# Minibinder edits against a 4'-phosphopantetheinyl transferase domain-containing protein

The target was a 4'-phosphopantetheinyl transferase domain-containing protein from Cyanobacteriota.

Target sequence: MTDKSWKFYNPTSDRTLTLVEVDSLPAIDEERYFTLAERNSFERGERRLQHLGGRLAAKQSILSYMPELSHQDVEIRRLPCGAPAVAFSPRGQITAADVGFGEWLLSISHTSRYAAAWAIGKHN

Starting minibinder: MKSKDLEGFTRKDFEKILKRLKEKGASSSESSSEEAPVFLFRDGGLPPRIIPMLYEKVSDDKYRVKIKMLETEEDFEEIVKLVEEVREER

Predicted structure:
Amino acid sequence: MTDKSWKFYNPTSDRTLTLVEVDSLPAIDEERYFTLAERNSFERGERRLQHLGGRLAAKQSILSYMPELSHQDVEIRRLPCGAPAVAFSPRGQITAADVGFGEWLLSISHTSRYAAAWAIGKHN
Amino acid sequence: MKSKDLEGFTRKDFEKILKRLKEKGASSSESSSEEAPVFLFRDGGLPPRIIPMLYEKVSDDKYRVKIKMLETEEDFEEIVKLVEEVREER
Repeated sequence: MTDKSWKFYNPTSDRTLTLVEVDSLPAIDEERYFTLAERNSFERGERRLQHLGGRLAAKQSILSYMPELSHQDVEIRRLPCGAPAVAFSPRGQITAADVGFGEWLLSISHTSRYAAAWAIGKHN
Repeated sequence: MKSKDLEGFTRKDFEKILKRLKEKGASSSESSSEEAPVFLFRDGGLPPRIIPMLYEKVSDDKYRVKIKMLETEEDFEEIVKLVEEVREER
């Protein structure tokens, strides 16, 4: 398998907070790292890479809880109010239920150079 | 590692905190709920400076702000003071 072309950093040892380097994203394999729905939702323009990086950071943080899943198993959506939300593939739903997570808290932010996300899985 | 729990905030207090952080040049996060984690970037460093913050509901319109320093002290104390000042203005 080809190595990934993008870079990230986890400031905490539990890897639940992820920063993605925006400048590492132009060559990213979007079909590998994003679902079709996510790719169809990407904005055009100067902030496209920052928004793409934010989703990638969020997916990476969620995968830290369930490392057996792939980026295709985790989908980041925007609710009509603008808030980020997490959806899982059928495999992802089973895995999350098995580890006991019933709700996900998610925050996404970016600057000109970094996109970042912090994910907290809450047990039911 | 330094951390601080601050009690006695309303939802409007949190809105003020976020507005003031943005005014000081910090990025803000978009969150999935009112209890979602929040964190602060500061431009000008590599890697950027991060202060994780969580706004935790205790009861109806009563919240705790939890702040944790991960990498640097210089912004941690400034953020703690800013958060305390918002509470004291009521």

All structures and binding outcomes here came from computed predictions rather than measurements.

## F39R

Binder F39, on strand 2, lay against target L17, S107 to S109 and A116 to W118. With arginine there, the candidate ranked far worse than the starting design, which remained the current lead. No reliable pose emerged, probably because a charged side chain suited this largely nonpolar patch poorly.

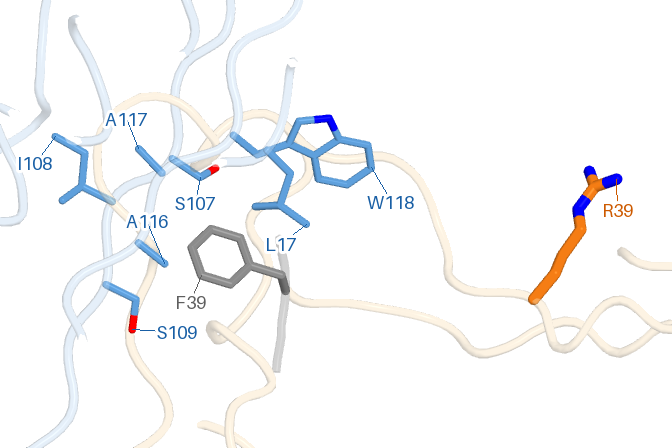
F39R laid onto the earlier pose, with the old side chain gray, the new one orange and target residues, including L17 and W118, blue. In every panel, a dashed line is a polar contact in that particular model; the description keeps to bonds found in a majority of the models.

## F41S

This edit put serine in place of binder F41, a loop residue resting on target L19, S109 to T111 and A116. The modelled interaction became much weaker. The binder could not be placed with confidence, suggesting that serine was too small and polar to replace the ring.

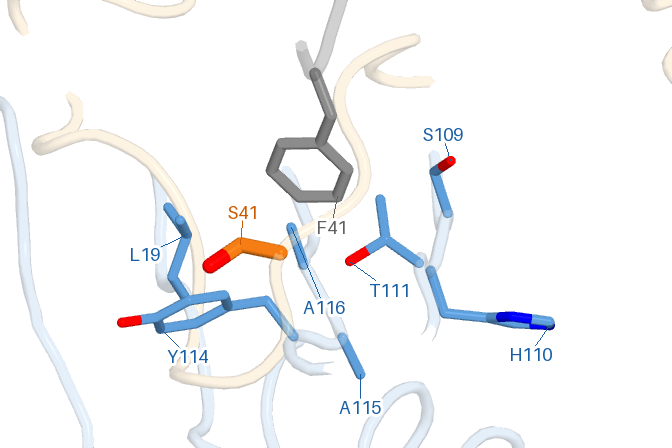
F41S laid onto the earlier pose, beside target L19, H110 and A116.

## P52R

On binder strand 3, P52 touched target W118. Arginine ranked higher, and this candidate became the current lead. R52 kept the W118 contact and reached target L17, plausibly because its long side chain could cover both ring and leucine.

The neighbouring strand also seemed to slide. Binder V38 took over the backbone hydrogen bond to target S107 from binder P37, which also left target L105 and W118, while binder L40 met target H110.

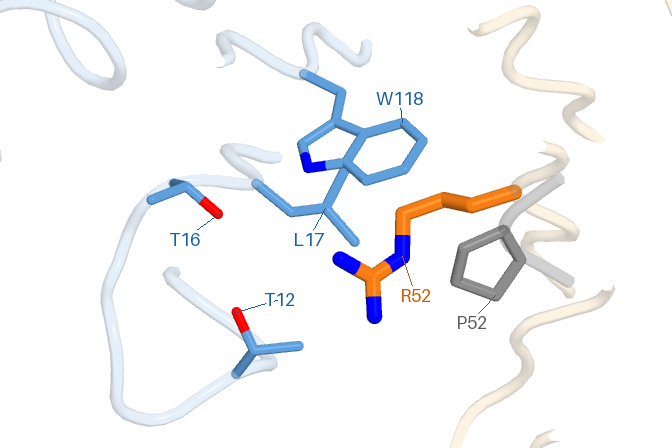
P52R with target T12, T16, L17 and W118.

## E30Y

Binder loop residue E30 formed a salt bridge with target R78, touched P84 and shared a backbone hydrogen bond with I108. Changing it to tyrosine was predicted to diminish binding. Y30 contacted only target A83, and binder S32 lost its hydrogen bonds to target L106. Losing the charge pair and backbone pairing likely outweighed gains elsewhere, including a salt bridge from binder R52 to target D14.

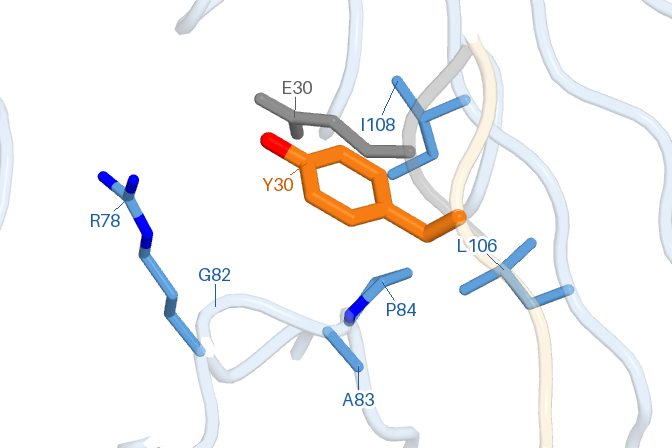
E30Y among target R78, A83, P84 and I108.

## L40K and L46I

Binder L40, on strand 2, sat against target H110, T111, Y114 and A116, while binder loop residue L46 touched Y114. With lysine and isoleucine in their respective places, the candidate ranked far lower. It had no dependable pose. Burying a charge at position 40 was the likelier cause, although neither edit was tested alone.

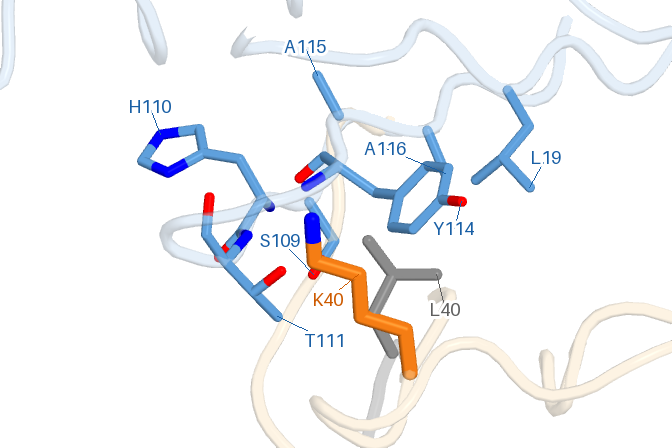
L40K laid onto the earlier pose, near target H110, Y114 and A116.

## S27A and R42E

Both edits fell in binder loops, where S27 grazed target S109 to T111 and R42 brushed T111. Together they were predicted to boost binding, and both joined P52R in the current lead. A27 remained peripheral, whereas E42 settled against target T111. That closer fit may have helped, but the gain could not be assigned to either edit.

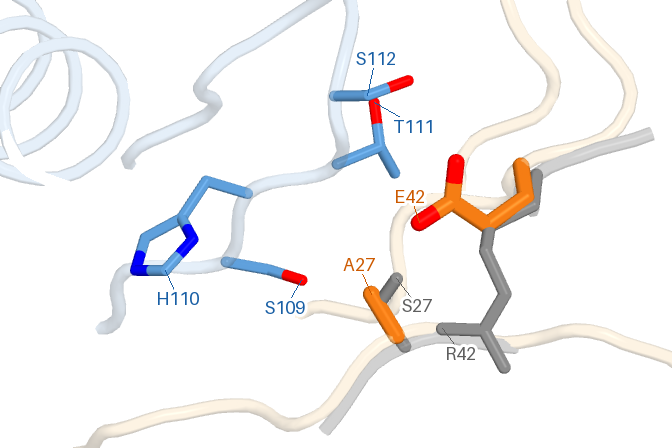
S27A and R42E with target S109 to S112.

## L40A and L46I

Binder L40 now covered target S109 to T111 and Y114 to A116, while binder L46 only skimmed target R113 and Y114. Alanine at 40 with isoleucine at 46 made the modelled interaction far weaker. A40 made a backbone hydrogen bond to target S109 but lost the leucine's packing, and I46 stayed marginal. Lost nonpolar bulk was the probable reason, though a cost from L46I could not be excluded.

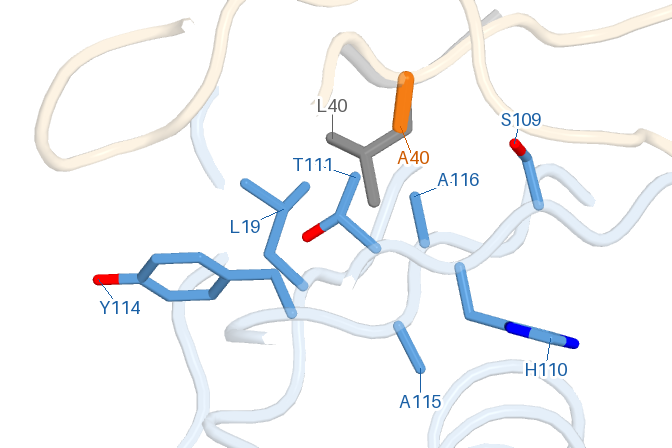
L40A facing target S109 to T111 and Y114 to A116.

## P47Y

Binder P47, in a loop, made only glancing contact with target L19. The tyrosine candidate ranked worse. Its ring reached target Y9 and L19, but binder K68 lost contact with target W118. Proline's rigidity may have been worth more to this loop than the added packing.

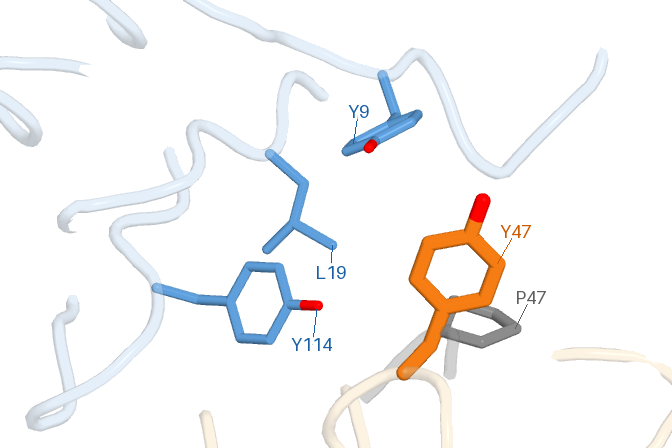
P47Y beside target Y9, L19 and Y114.

## L54M

Methionine replaced binder L54, a strand 3 residue just within reach of target W118 and I120. The modelled interaction weakened. M54 lay more fully against both residues, yet binder K68 again left target W118. The contacts offered no clear explanation for the decline.

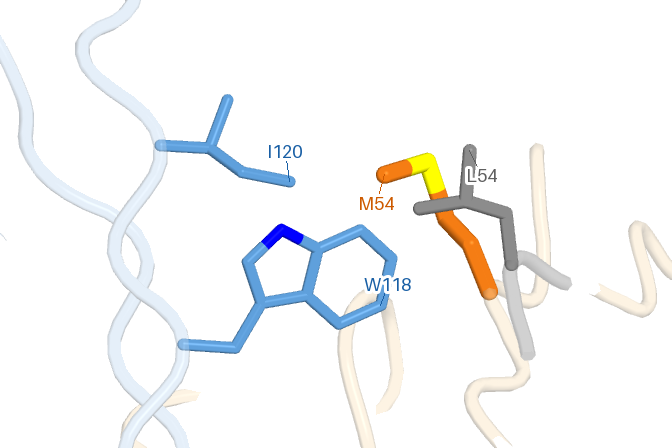
L54M with target W118 and I120.

## S32H

Binder loop residue S32 rested on target L106 and hydrogen-bonded to its backbone through both main chain and side chain. Histidine left the ranking essentially unchanged and was not kept. H32 moved to target S107, while binder S31 and S33 paired with the backbones of target I108 and L106. The loop apparently compensated by shifting along the target strand.

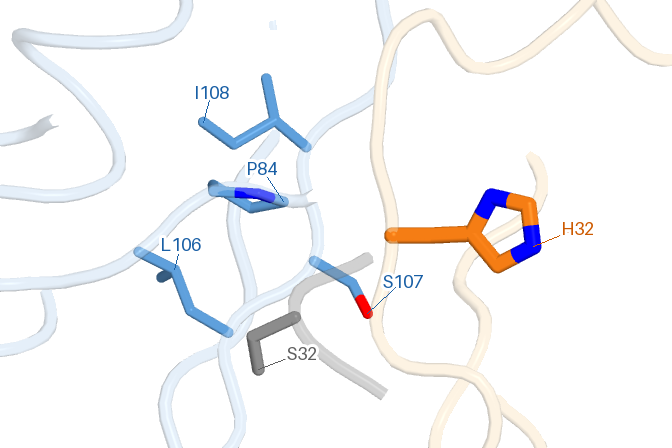
S32H, with the old binder laid onto the new pose, near target P84 and L106 to I108.

## S29T

In the same binder loop, S29 hydrogen-bonded to the backbone of target I108. Threonine ranked better and was carried into the current lead. T29 only brushed target S107 to I108 and S109, and binder S32 lost its packing against target L106, so the contacts did not explain the gain. A branched side chain may have favored an extended backbone.

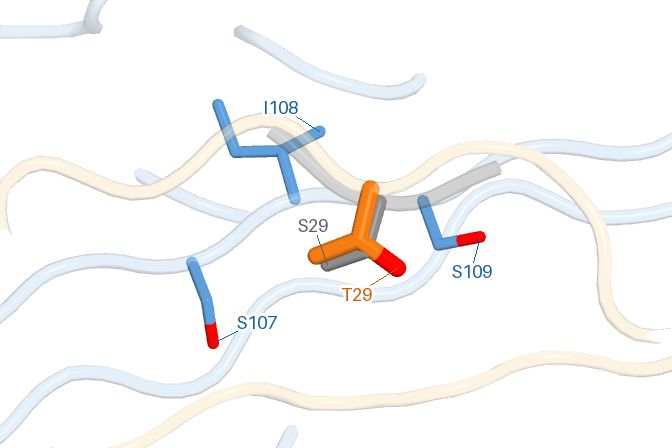
S29T alongside target S107, I108 and S109.

## P37F

Binder P37, in the loop before strand 2, lightly touched target S107 and W118. Phenylalanine was predicted to diminish binding sharply. The candidate yielded no trustworthy pose, leaving no contacts from which to read a cause.

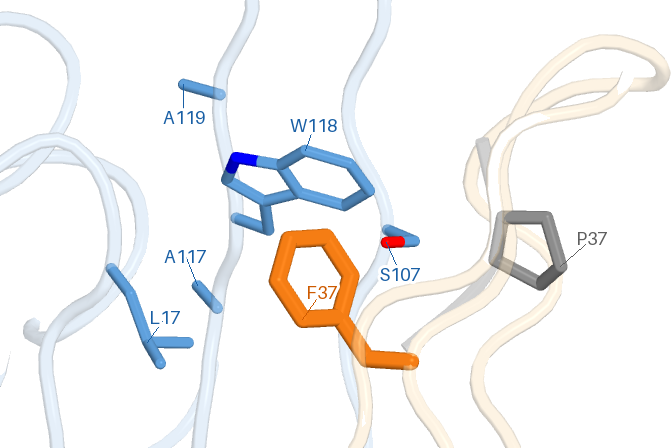
P37F laid onto the earlier pose, near target L17, S107 and W118.

## K68Q

In the current lead, K68 on binder strand 4 had no stable contact with the target. The glutamine candidate ranked much lower. Q68 made no lasting contact either, but binder A36 lost its hydrogen bond to target S107, binder L40 left target A116, and binder R52 left target L17. An indirect effect on the binder's fold or seating was possible.

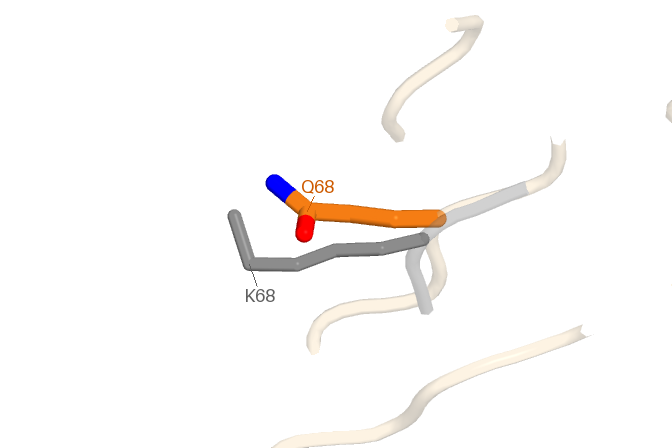
K68Q, with no target residue close enough to be drawn.

## E71N

Asparagine replaced binder E71, a loop residue without persistent target contact. This candidate ranked lower. N71 likewise stayed unengaged, while binder L70 met target T12 and binder A36 lost its bond to target S107. Nothing at the edited site accounted for the result.

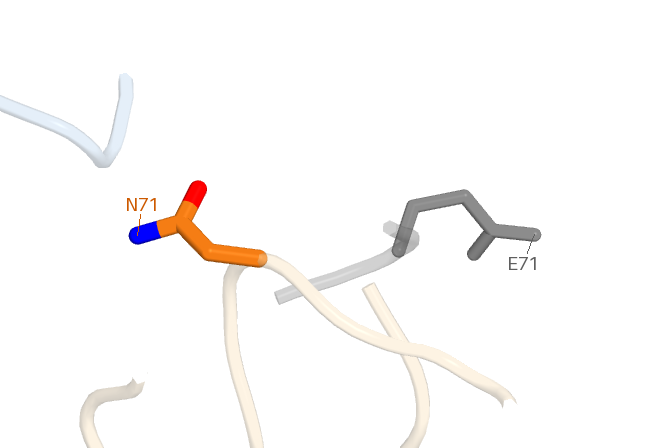
E71N, with the old binder laid onto the new pose and no target residue near enough to draw.

## E30V and F41Q

Binder E30 still engaged target R78, P84 and I108, whereas binder F41 now only grazed target T111. With valine and glutamine at these loop positions, the modelled interaction grew much weaker. V30 kept the backbone bond and touched target P84 and I108, but the salt bridge was gone, and Q41 had no steady partner. As with E30Y, the missing charge was a plausible cause, though F41Q may have contributed.

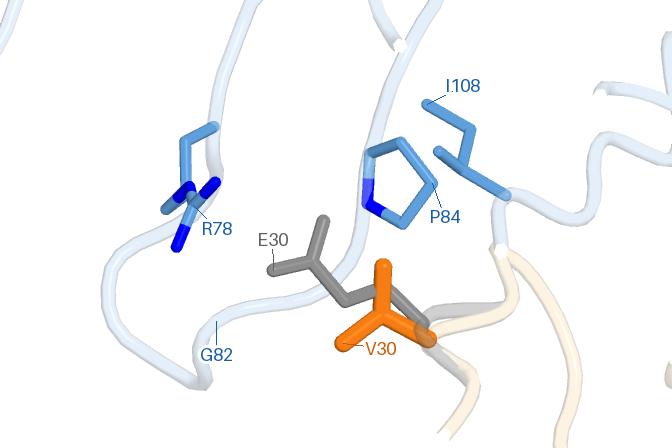
E30V among target R78, G82, P84 and I108.

## S28E

Binder S28 hydrogen-bonded to target S109 through its loop backbone. Glutamate there ranked far worse. E28 preserved that bond, while target S107 lost its bond to binder A36 and gained one to binder S31. This exchange had also accompanied K68Q and E71N, but it did not clearly explain so large a drop.

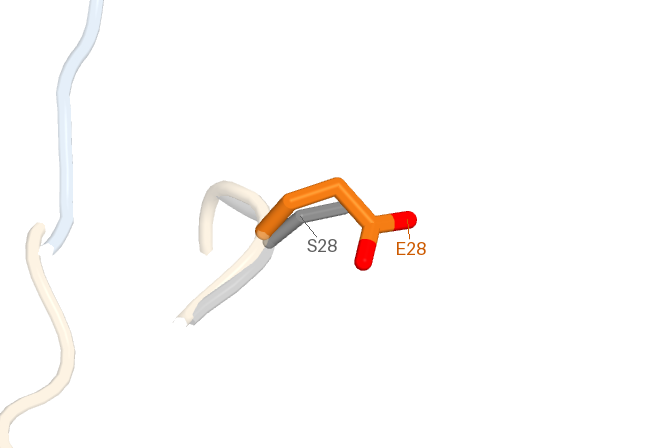
S28E, with no target residue within drawing distance.

## S28E and P37F

This candidate combined edits at binder S28, bonded to target S109, and binder P37, at the fringe of target S107 and W118. It ranked about level with the current lead and was not adopted. E28 kept its backbone bond and F37 remained marginal. Binder A36 again lost its bond to target S107, but the backbone of binder E30 gained one, and binder S32 met target P84 and L106. Since each edit alone had ranked far worse, the loop may have rearranged to accommodate the pair.

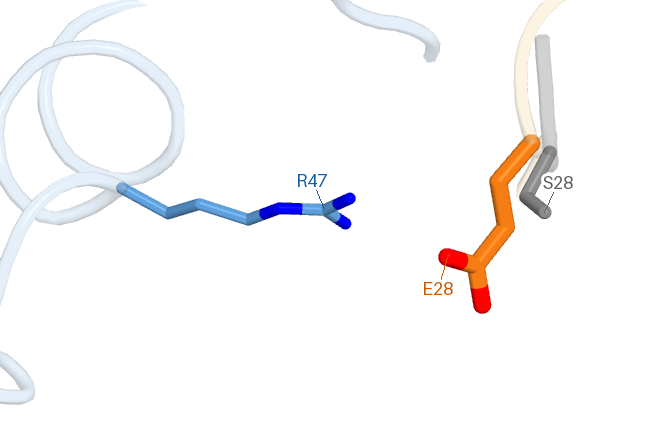
S28E in the paired candidate, with target R47.

## The design with S27A, S29T, R42E and P52R

The best design carried these edits, ranked far better than the start and had a confidently predicted interface.

Its sequence: MKSKDLEGFTRKDFEKILKRLKEKGAASTESSSEEAPVFLFEDGGLPPRIIRMLYEKVSDDKYRVKIKMLETEEDFEEIVKLVEEVREER

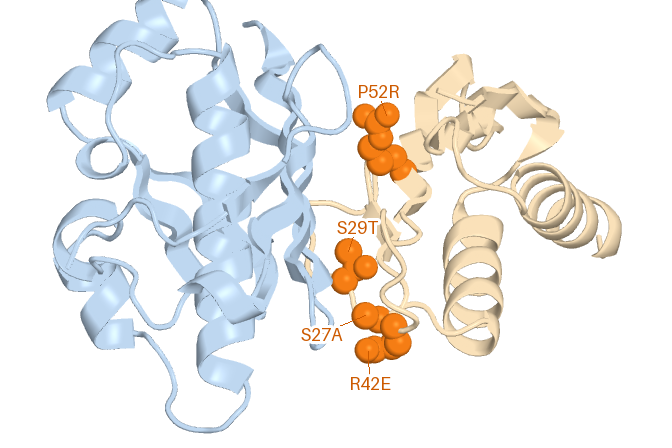
The whole final complex, with the target pale blue, the binder pale orange and side chains that differ from the start as orange spheres.

The predictions favored an extended binder segment along target L106 to S109, held by backbone hydrogen bonds from binder S28, E30, S32, A36 and V38. Threonine was preferred to serine at binder position 29, and glutamate appeared to suit position 30, opposite target R78. Binder E35 paired with target K122 but was never varied.

They also favored nonpolar cover over the target's strands: a bulky hydrophobic residue at binder position 40 near target Y114 and A116, and arginine at position 52 across target L17 and W118. Binder P48 and I50 covered target L19, while A27 and E42 in the binder were supported only as a pair.

The modelling argued against charged or small replacements at binder positions 39 to 41, although the single edits at 39 and 41 preceded the apparent strand shift. It also disfavored S28E or P37F alone, the extra packing of P47Y and L54M, and the neutralizing edits K68Q and E71N, even though those last positions had no steady hold on the target.